The starting design is a nanobody modelled against a DUF3221 domain-containing protein.

Target: MGDITLTKKLFYVLIASALLMISGCSNEGETTTVTIDSIDAEEVLKLNPDADIFQYDGVIYKTNIDWVEELSLTKDVQIGDIVTRNDANTDFNDEMSNKLPVGAKIFSAKEREDILLVEVNEETLKYLAIVEG

Starting binder: QVQLQESGGGLVQAGGSLRLSCAASGRTDRIYPSGWFRQAPGTEREFVAAIHWYTRNTYYADSVKGRFTISIDKAKNTVYLQMNSLKPEDTAVYYCAALKLVGKLTYDLYWGQGTQVTVSS

Backbone model:
Amino acid sequence: MGDITLTKKLFYVLIASALLMISGCSNEGETTTVTIDSIDAEEVLKLNPDADIFQYDGVIYKTNIDWVEELSLTKDVQIGDIVTRNDANTDFNDEMSNKLPVGAKIFSAKEREDILLVEVNEETLKYLAIVEG
Amino acid sequence: QVQLQESGGGLVQAGGSLRLSCAASGRTDRIYPSGWFRQAPGTEREFVAAIHWYTRNTYYADSVKGRFTISIDKAKNTVYLQMNSLKPEDTAVYYCAALKLVGKLTYDLYWGQGTQVTVSS
Repeated sequence: MGDITLTKKLFYVLIASALLMISGCSNEGETTTVTIDSIDAEEVLKLNPDADIFQYDGVIYKTNIDWVEELSLTKDVQIGDIVTRNDANTDFNDEMSNKLPVGAKIFSAKEREDILLVEVNEETLKYLAIVEG
Repeated sequence: QVQLQESGGGLVQAGGSLRLSCAASGRTDRIYPSGWFRQAPGTEREFVAAIHWYTRNTYYADSVKGRFTISIDKAKNTVYLQMNSLKPEDTAVYYCAALKLVGKLTYDLYWGQGTQVTVSS
């Protein structure tokens, strides 16, 4: 009970935002800022048990997303590294992965805030923040 | 800034079809085309359809399920609405909605200027 409501979060955000704009609170051309919650590791792994993920700053990041792999992204600043690997359960905390090795370096990307780059054995992997919806 | 431009609207007889497109222009590298809303005169803007850029889950208002199909082309930063079996009650201005990434998990909601769809009986 309740899993259906979590998967509809994008829908609720759009509906709530439209209601605010239409109820006479907005001018044409103005924008509204919204926040969409991150999905947690338990939900990601329930939907795709083979997902390659890690958590950083409370957000789950996943690799192997086709359109993301096509992006040209540039490492910016090292913001952390993988300190724990957990392939046994879904209790995740920050800098914990299920597949990345301990010591993998985590970088921000110059082009986007929702993608982190992870360096493993001289290869760079692209990880996308997973939001509800 | 980012601007959204709808196209494909027009006048069509009941039972007909239209395909709406919404293309983002400007600085588009952080844009997630997300959905469609509509507004008839004297009413509030209502939800029509949405699509999630990662999961590709689709969402439809009950009044359009089975008749309308939303899709995206992320490479072109374009969201589409295929409207089949159109009815006079579908007459409205259709607005594209997109989310622009402005922080970690934080987005600005952008609206298009709207395109008129008129369905005659």

All structures and binding outcomes here are predictions from computed models of the complex, not measurements. Numbering runs sequentially along each chain rather than by an antibody scheme.

The binder's CDR3 loop lies alongside a target strand, with L105, Y107 and L109 making backbone hydrogen bonds to target I36, V34 and T32. Its framework residues F37, F47 and W111 cover a hydrophobic target helix at F11, L14, I15 and A18. CDR1 meets the target's charged R112, E113 and D114, while CDR2 reaches the target's C-terminus.

## Round 1

After K104P+Y107F, does the binder bind more or less avidly? More avidly, the prediction suggests, so both mutations stay.

K104 formed a salt bridge with target D57; proline only grazes the surface, but may stiffen CDR3. F107 keeps tyrosine's backbone bond and packing on target I36. The pose also shifts, bringing CDR2 against target W67, so credit is hard to assign.

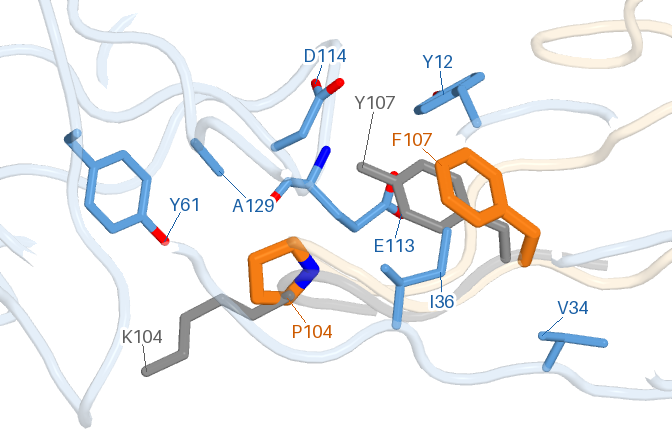
K104P+Y107F near target V34, I36 and E113, with old side chains gray, new ones orange and target residues blue. These views use one predicted model apiece and draw its polar contacts as dashes; a bond that most other predictions lack is treated as absent in the text.

## Round 2

Tighter or looser binding after Y32R+T55D? Far looser than the best design so far, by prediction, and both are dropped.

Y32 brushed target R112, and T55 rested on target W67. The variant has no reliable pose, but arginine may repel target R112, and aspartate may suit an aromatic neighbour poorly.

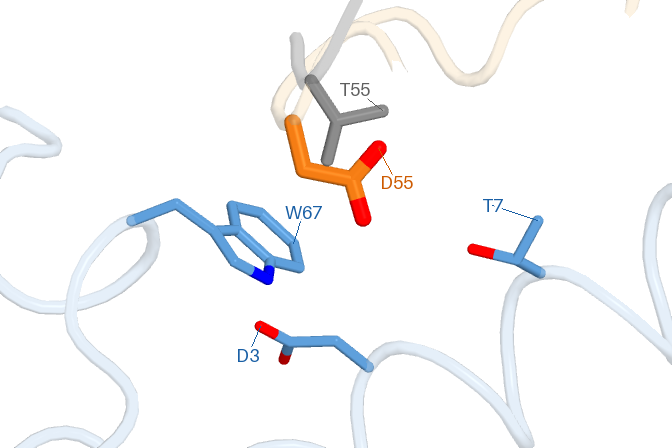
T55D with target D3, T7 and W67.

## Round 3

Is R30L+N57S a favourable change for binding? Yes, it is predicted to be, and both are carried forward.

R30 had a salt bridge with target E113 and hydrogen bonds to nearby backbone; leucine instead lies against target R112. N57 had no lasting partner, whereas serine touches target F11. Binder R27 and D29 gain hydrogen bonds to target E111 and R112, suggesting that CDR1 settles better.

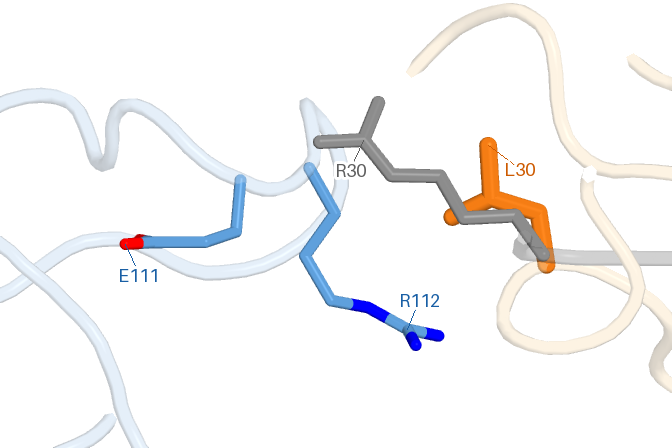
R30L near target E111 and R112, with the old binder laid onto the new pose.

## Round 4

Does Y32R+L105I make binding more or less avid? Much less, as modelled, so neither is kept.

Y32 touched target L10 and W67 and hydrogen-bonded to target D114, while L105 nestled among target I36, S38, V59 and V131. No dependable complex emerges. Y32R, shared with round 2, is the likelier culprit.

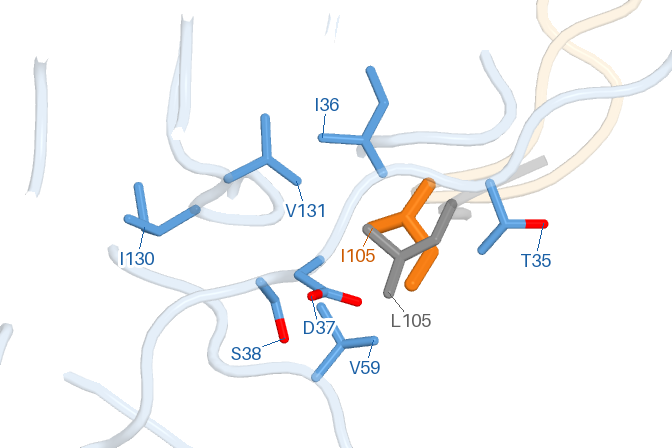
L105I among target I36, S38, V59 and V131.

## Round 5

Is binding tighter or looser with Y54S+L105F? Much looser in the prediction, and the pair is discarded.

S54 still touches target W67 but loses tyrosine's hydrogen bond to target R112. F105 retains its backbone bond while trading packing on target I36 and S38 for A129. Either the lost bond or the bulkier ring could be responsible.

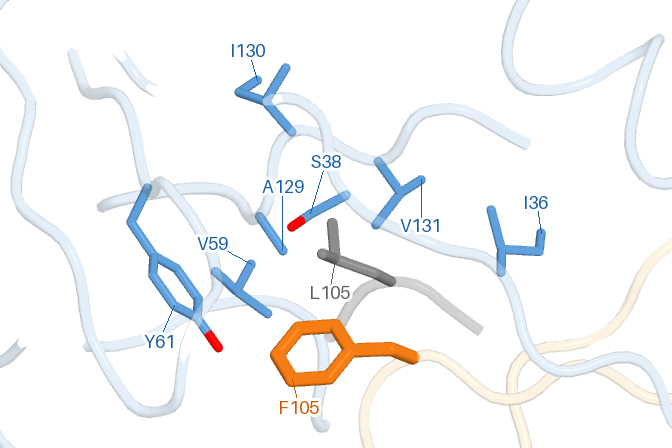
L105F among target I36, V59, A129 and V131.

## Round 6

Would you call L30E+T58M favourable? It is computed to be strongly unfavourable, so the round 3 design stands.

L30 leaned on target R112, and T58 scarcely reached target F11. Glutamate might seem a natural partner for arginine, but target E111 and E113 flank it and could repel the new charge. The pose is too uncertain to check.

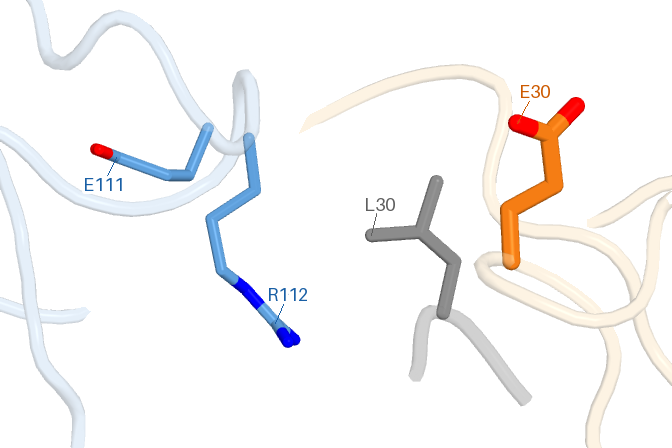
L30E near target E111 and R112, with the variant laid onto the earlier pose.

## Round 7

After A50G+L109M, is the target held more or less avidly? Apparently neither; predicted binding is about the same, and the pair is not adopted.

Losing A50's methyl group thins the contact with target F11. M109 keeps the backbone bond to target T32 and exchanges packing on target M21 and T32 for L14 and A18. Gains and losses may cancel.

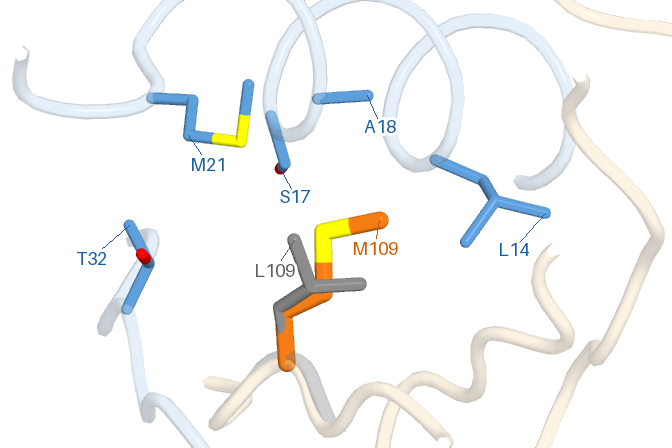
L109M with target L14, S17, A18, M21 and T32.

## Round 8

Tighter or looser after L101D+L109Q? Far looser is the prediction, so both leucines stay.

L101 sat against target D114, and L109 against target S17, M21 and T32. The variant cannot be placed reliably. Plausibly, aspartate brings like charges together while glutamine weakens a hydrophobic contact.

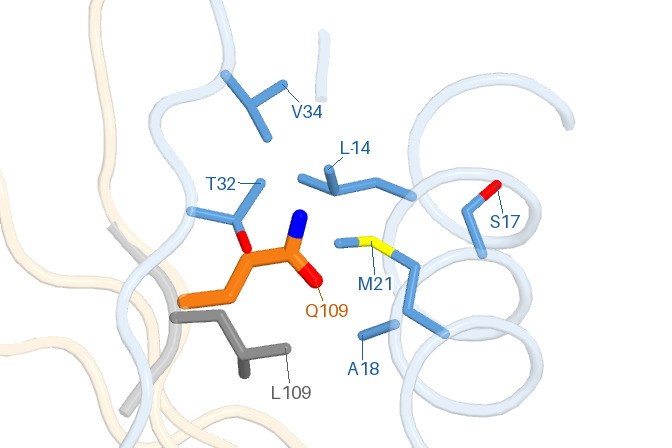
L109Q with target S17, M21 and T32.

## Round 9

Does L99A+T106I favour binding? No, modelled binding weakens, and neither is retained.

L99 covered target V13 and L14, whereas alanine merely skims target L10. I106 touches target T35 but cannot make threonine's side-chain hydrogen bond to it. Binder R27 and D29 also lose their hydrogen bonds, so several losses may contribute.

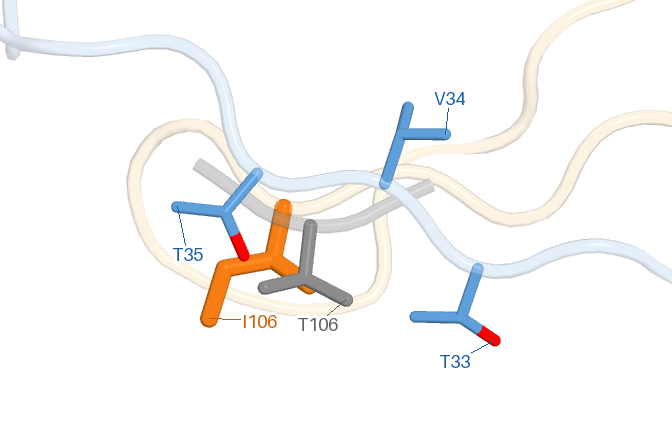
T106I beside target T33, V34 and T35.

## Round 10

With H52E+T58N, is binding more or less avid? Less, the model suggests, and both are set aside.

H52 rested on target F11; glutamate meets target T7 instead. Position 58 loses its faint touch on target F11, and binder R27 and D29 lose their hydrogen bonds. Poorer coverage of that aromatic ring may be part of the cost.

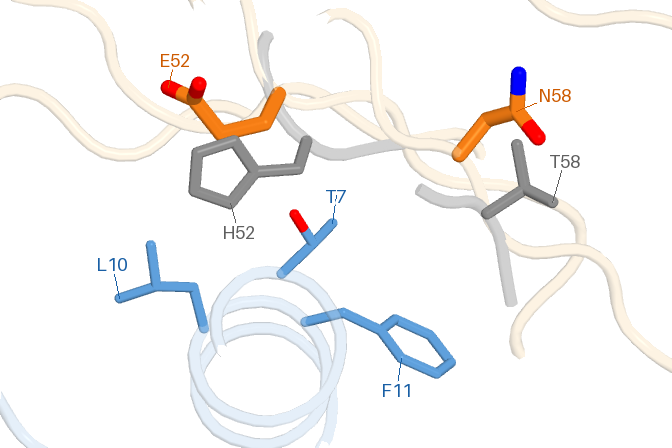
H52E+T58N with target T7, L10 and F11.

## Round 11

Does A50L+D108W tighten or loosen binding? It is predicted to loosen it greatly, and is rejected.

A50 fitted against target F11, while D108 touched target T31 and hydrogen-bonded to target T33. Both replacements are much larger and may crowd the interface, though no trustworthy pose is available to show it.

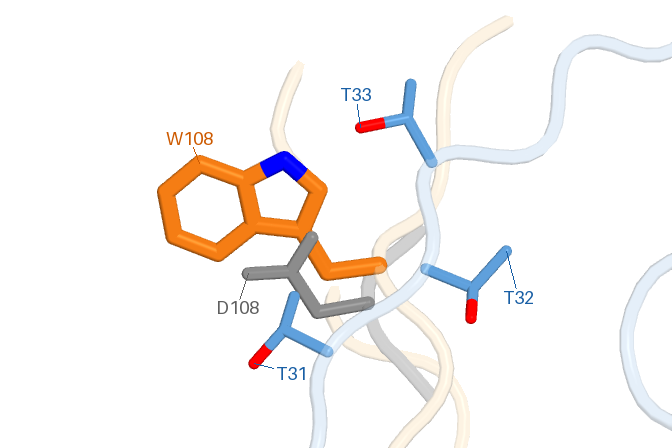
D108W beside target T31, T32 and T33.

## Round 12

Could you say whether L30I+F107Y is favourable? The prediction is unfavourable, so L30 and F107 remain.

I30 still meets target R112, and Y107 keeps phenylalanine's backbone bond and packing on target L10 and I36. The contacts do not explain this result.

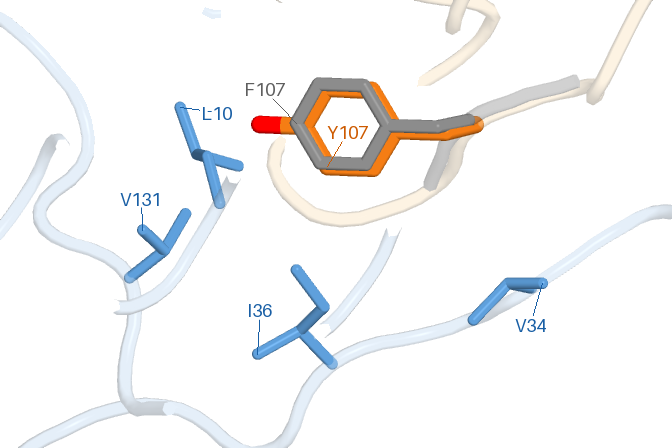
F107Y with target L10, V34, I36 and V131.

## Round 13

More or less avid binding after D29V+H52R? Far less, as computed, and neither goes forward.

D29 bonded through its backbone to target R112, and H52 lay against target F11. The variant finds no convincing pose. Valine might reshape CDR1, and a long, charged arginine may fit poorly against the helix.

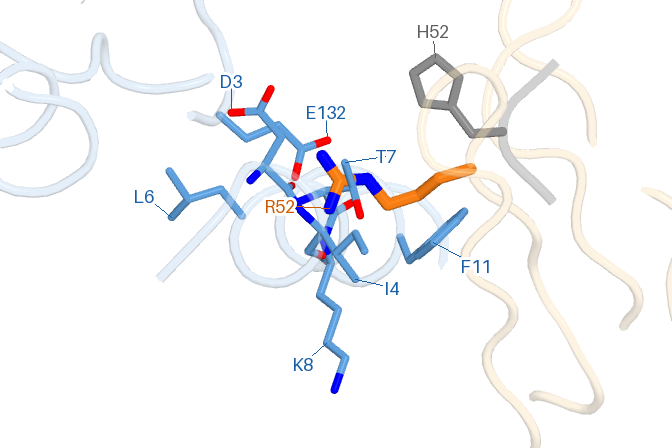
H52R near target T7, K8 and F11, with the variant laid onto the earlier pose.

## Round 14

Tighter or looser binding after K100V+L105I? Tighter, by prediction, making this the best design so far.

Neither lysine nor valine at 100 has a stable target contact, so any effect there is presumably indirect. I105 keeps the backbone bond and its packing on target V59 and V131, and rests on target T35 in place of I36 and S38. Neither mutation can claim the gain alone, but isoleucine's acceptance here strengthens the case against Y32R in round 4.

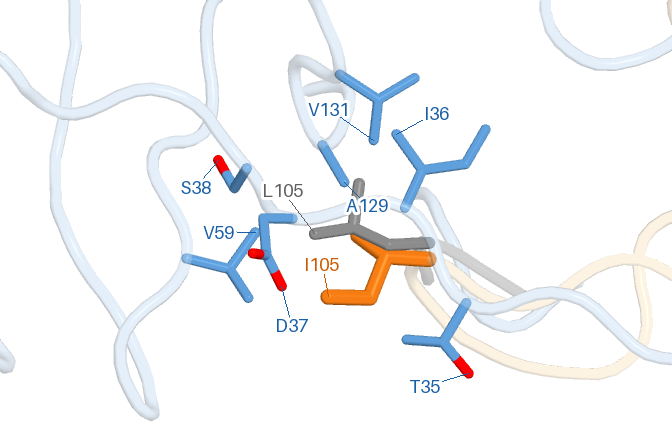
L105I among target T35, I36, V59 and V131.

## Round 15

Is L30G+H52N a favourable change? No, predicted binding falls sharply, and both are dropped.

Glycine gives up leucine's contact with target R112, while N52 still touches target F11. Binder R27, D29 and Y32 lose hydrogen bonds to target E111 and R112. CDR2 gains some packing, but a more flexible, less anchored CDR1 may outweigh it.

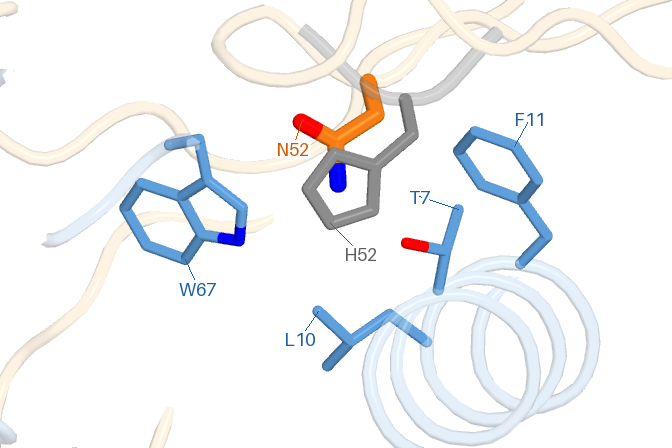
H52N with target T7, L10, F11 and W67.

## What the predictions favour

The best design overall comes from round 14. It carries R30L+N57S+K100V+K104P+L105I+Y107F and is predicted to bind far better than the start, with a confidently modelled interface.

Final binder: QVQLQESGGGLVQAGGSLRLSCAASGRTDLIYPSGWFRQAPGTEREFVAAIHWYTRSTYYADSVKGRFTISIDKAKNTVYLQMNSLKPEDTAVYYCAALVLVGPITFDLYWGQGTQVTVSS

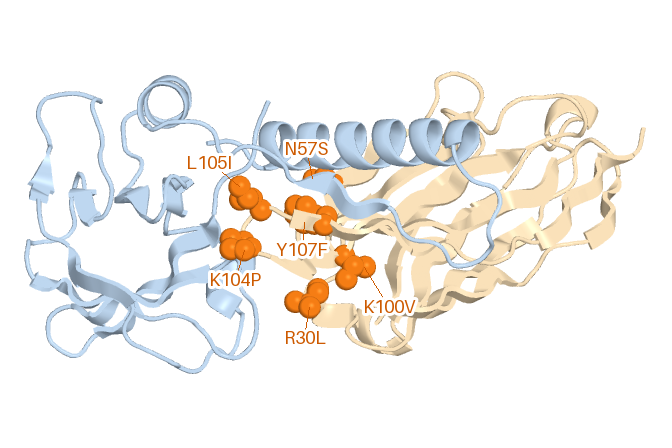
The final complex, with the target pale blue, the binder pale orange and side chains that differ from the start as orange spheres.

Because mutations came in pairs, preferences at single positions are inferences. The predictions favour a CDR3 that pairs its backbone with target T32, V34 and I36. That loop does best with proline at 104, a branched aliphatic residue at 105, phenylalanine at 107 and leucine or methionine at 109, while small polar T106 and D108 hydrogen-bond to the target's threonines.

Against the target helix, they favour hydrophobic cover from binder F37, F47, L99 and W111, with a small residue at 50 and histidine at 52. The target's charged loop is best met by leucines at 30 and 101 and hydrogen-bonding tyrosines at 32 and 54.

They argue against arginine at binder position 32, charged replacements at 52, acids at 30, 55 or 101, added bulk at 50, 105 or 108, and trimming the side chains at 30, 54 or 99.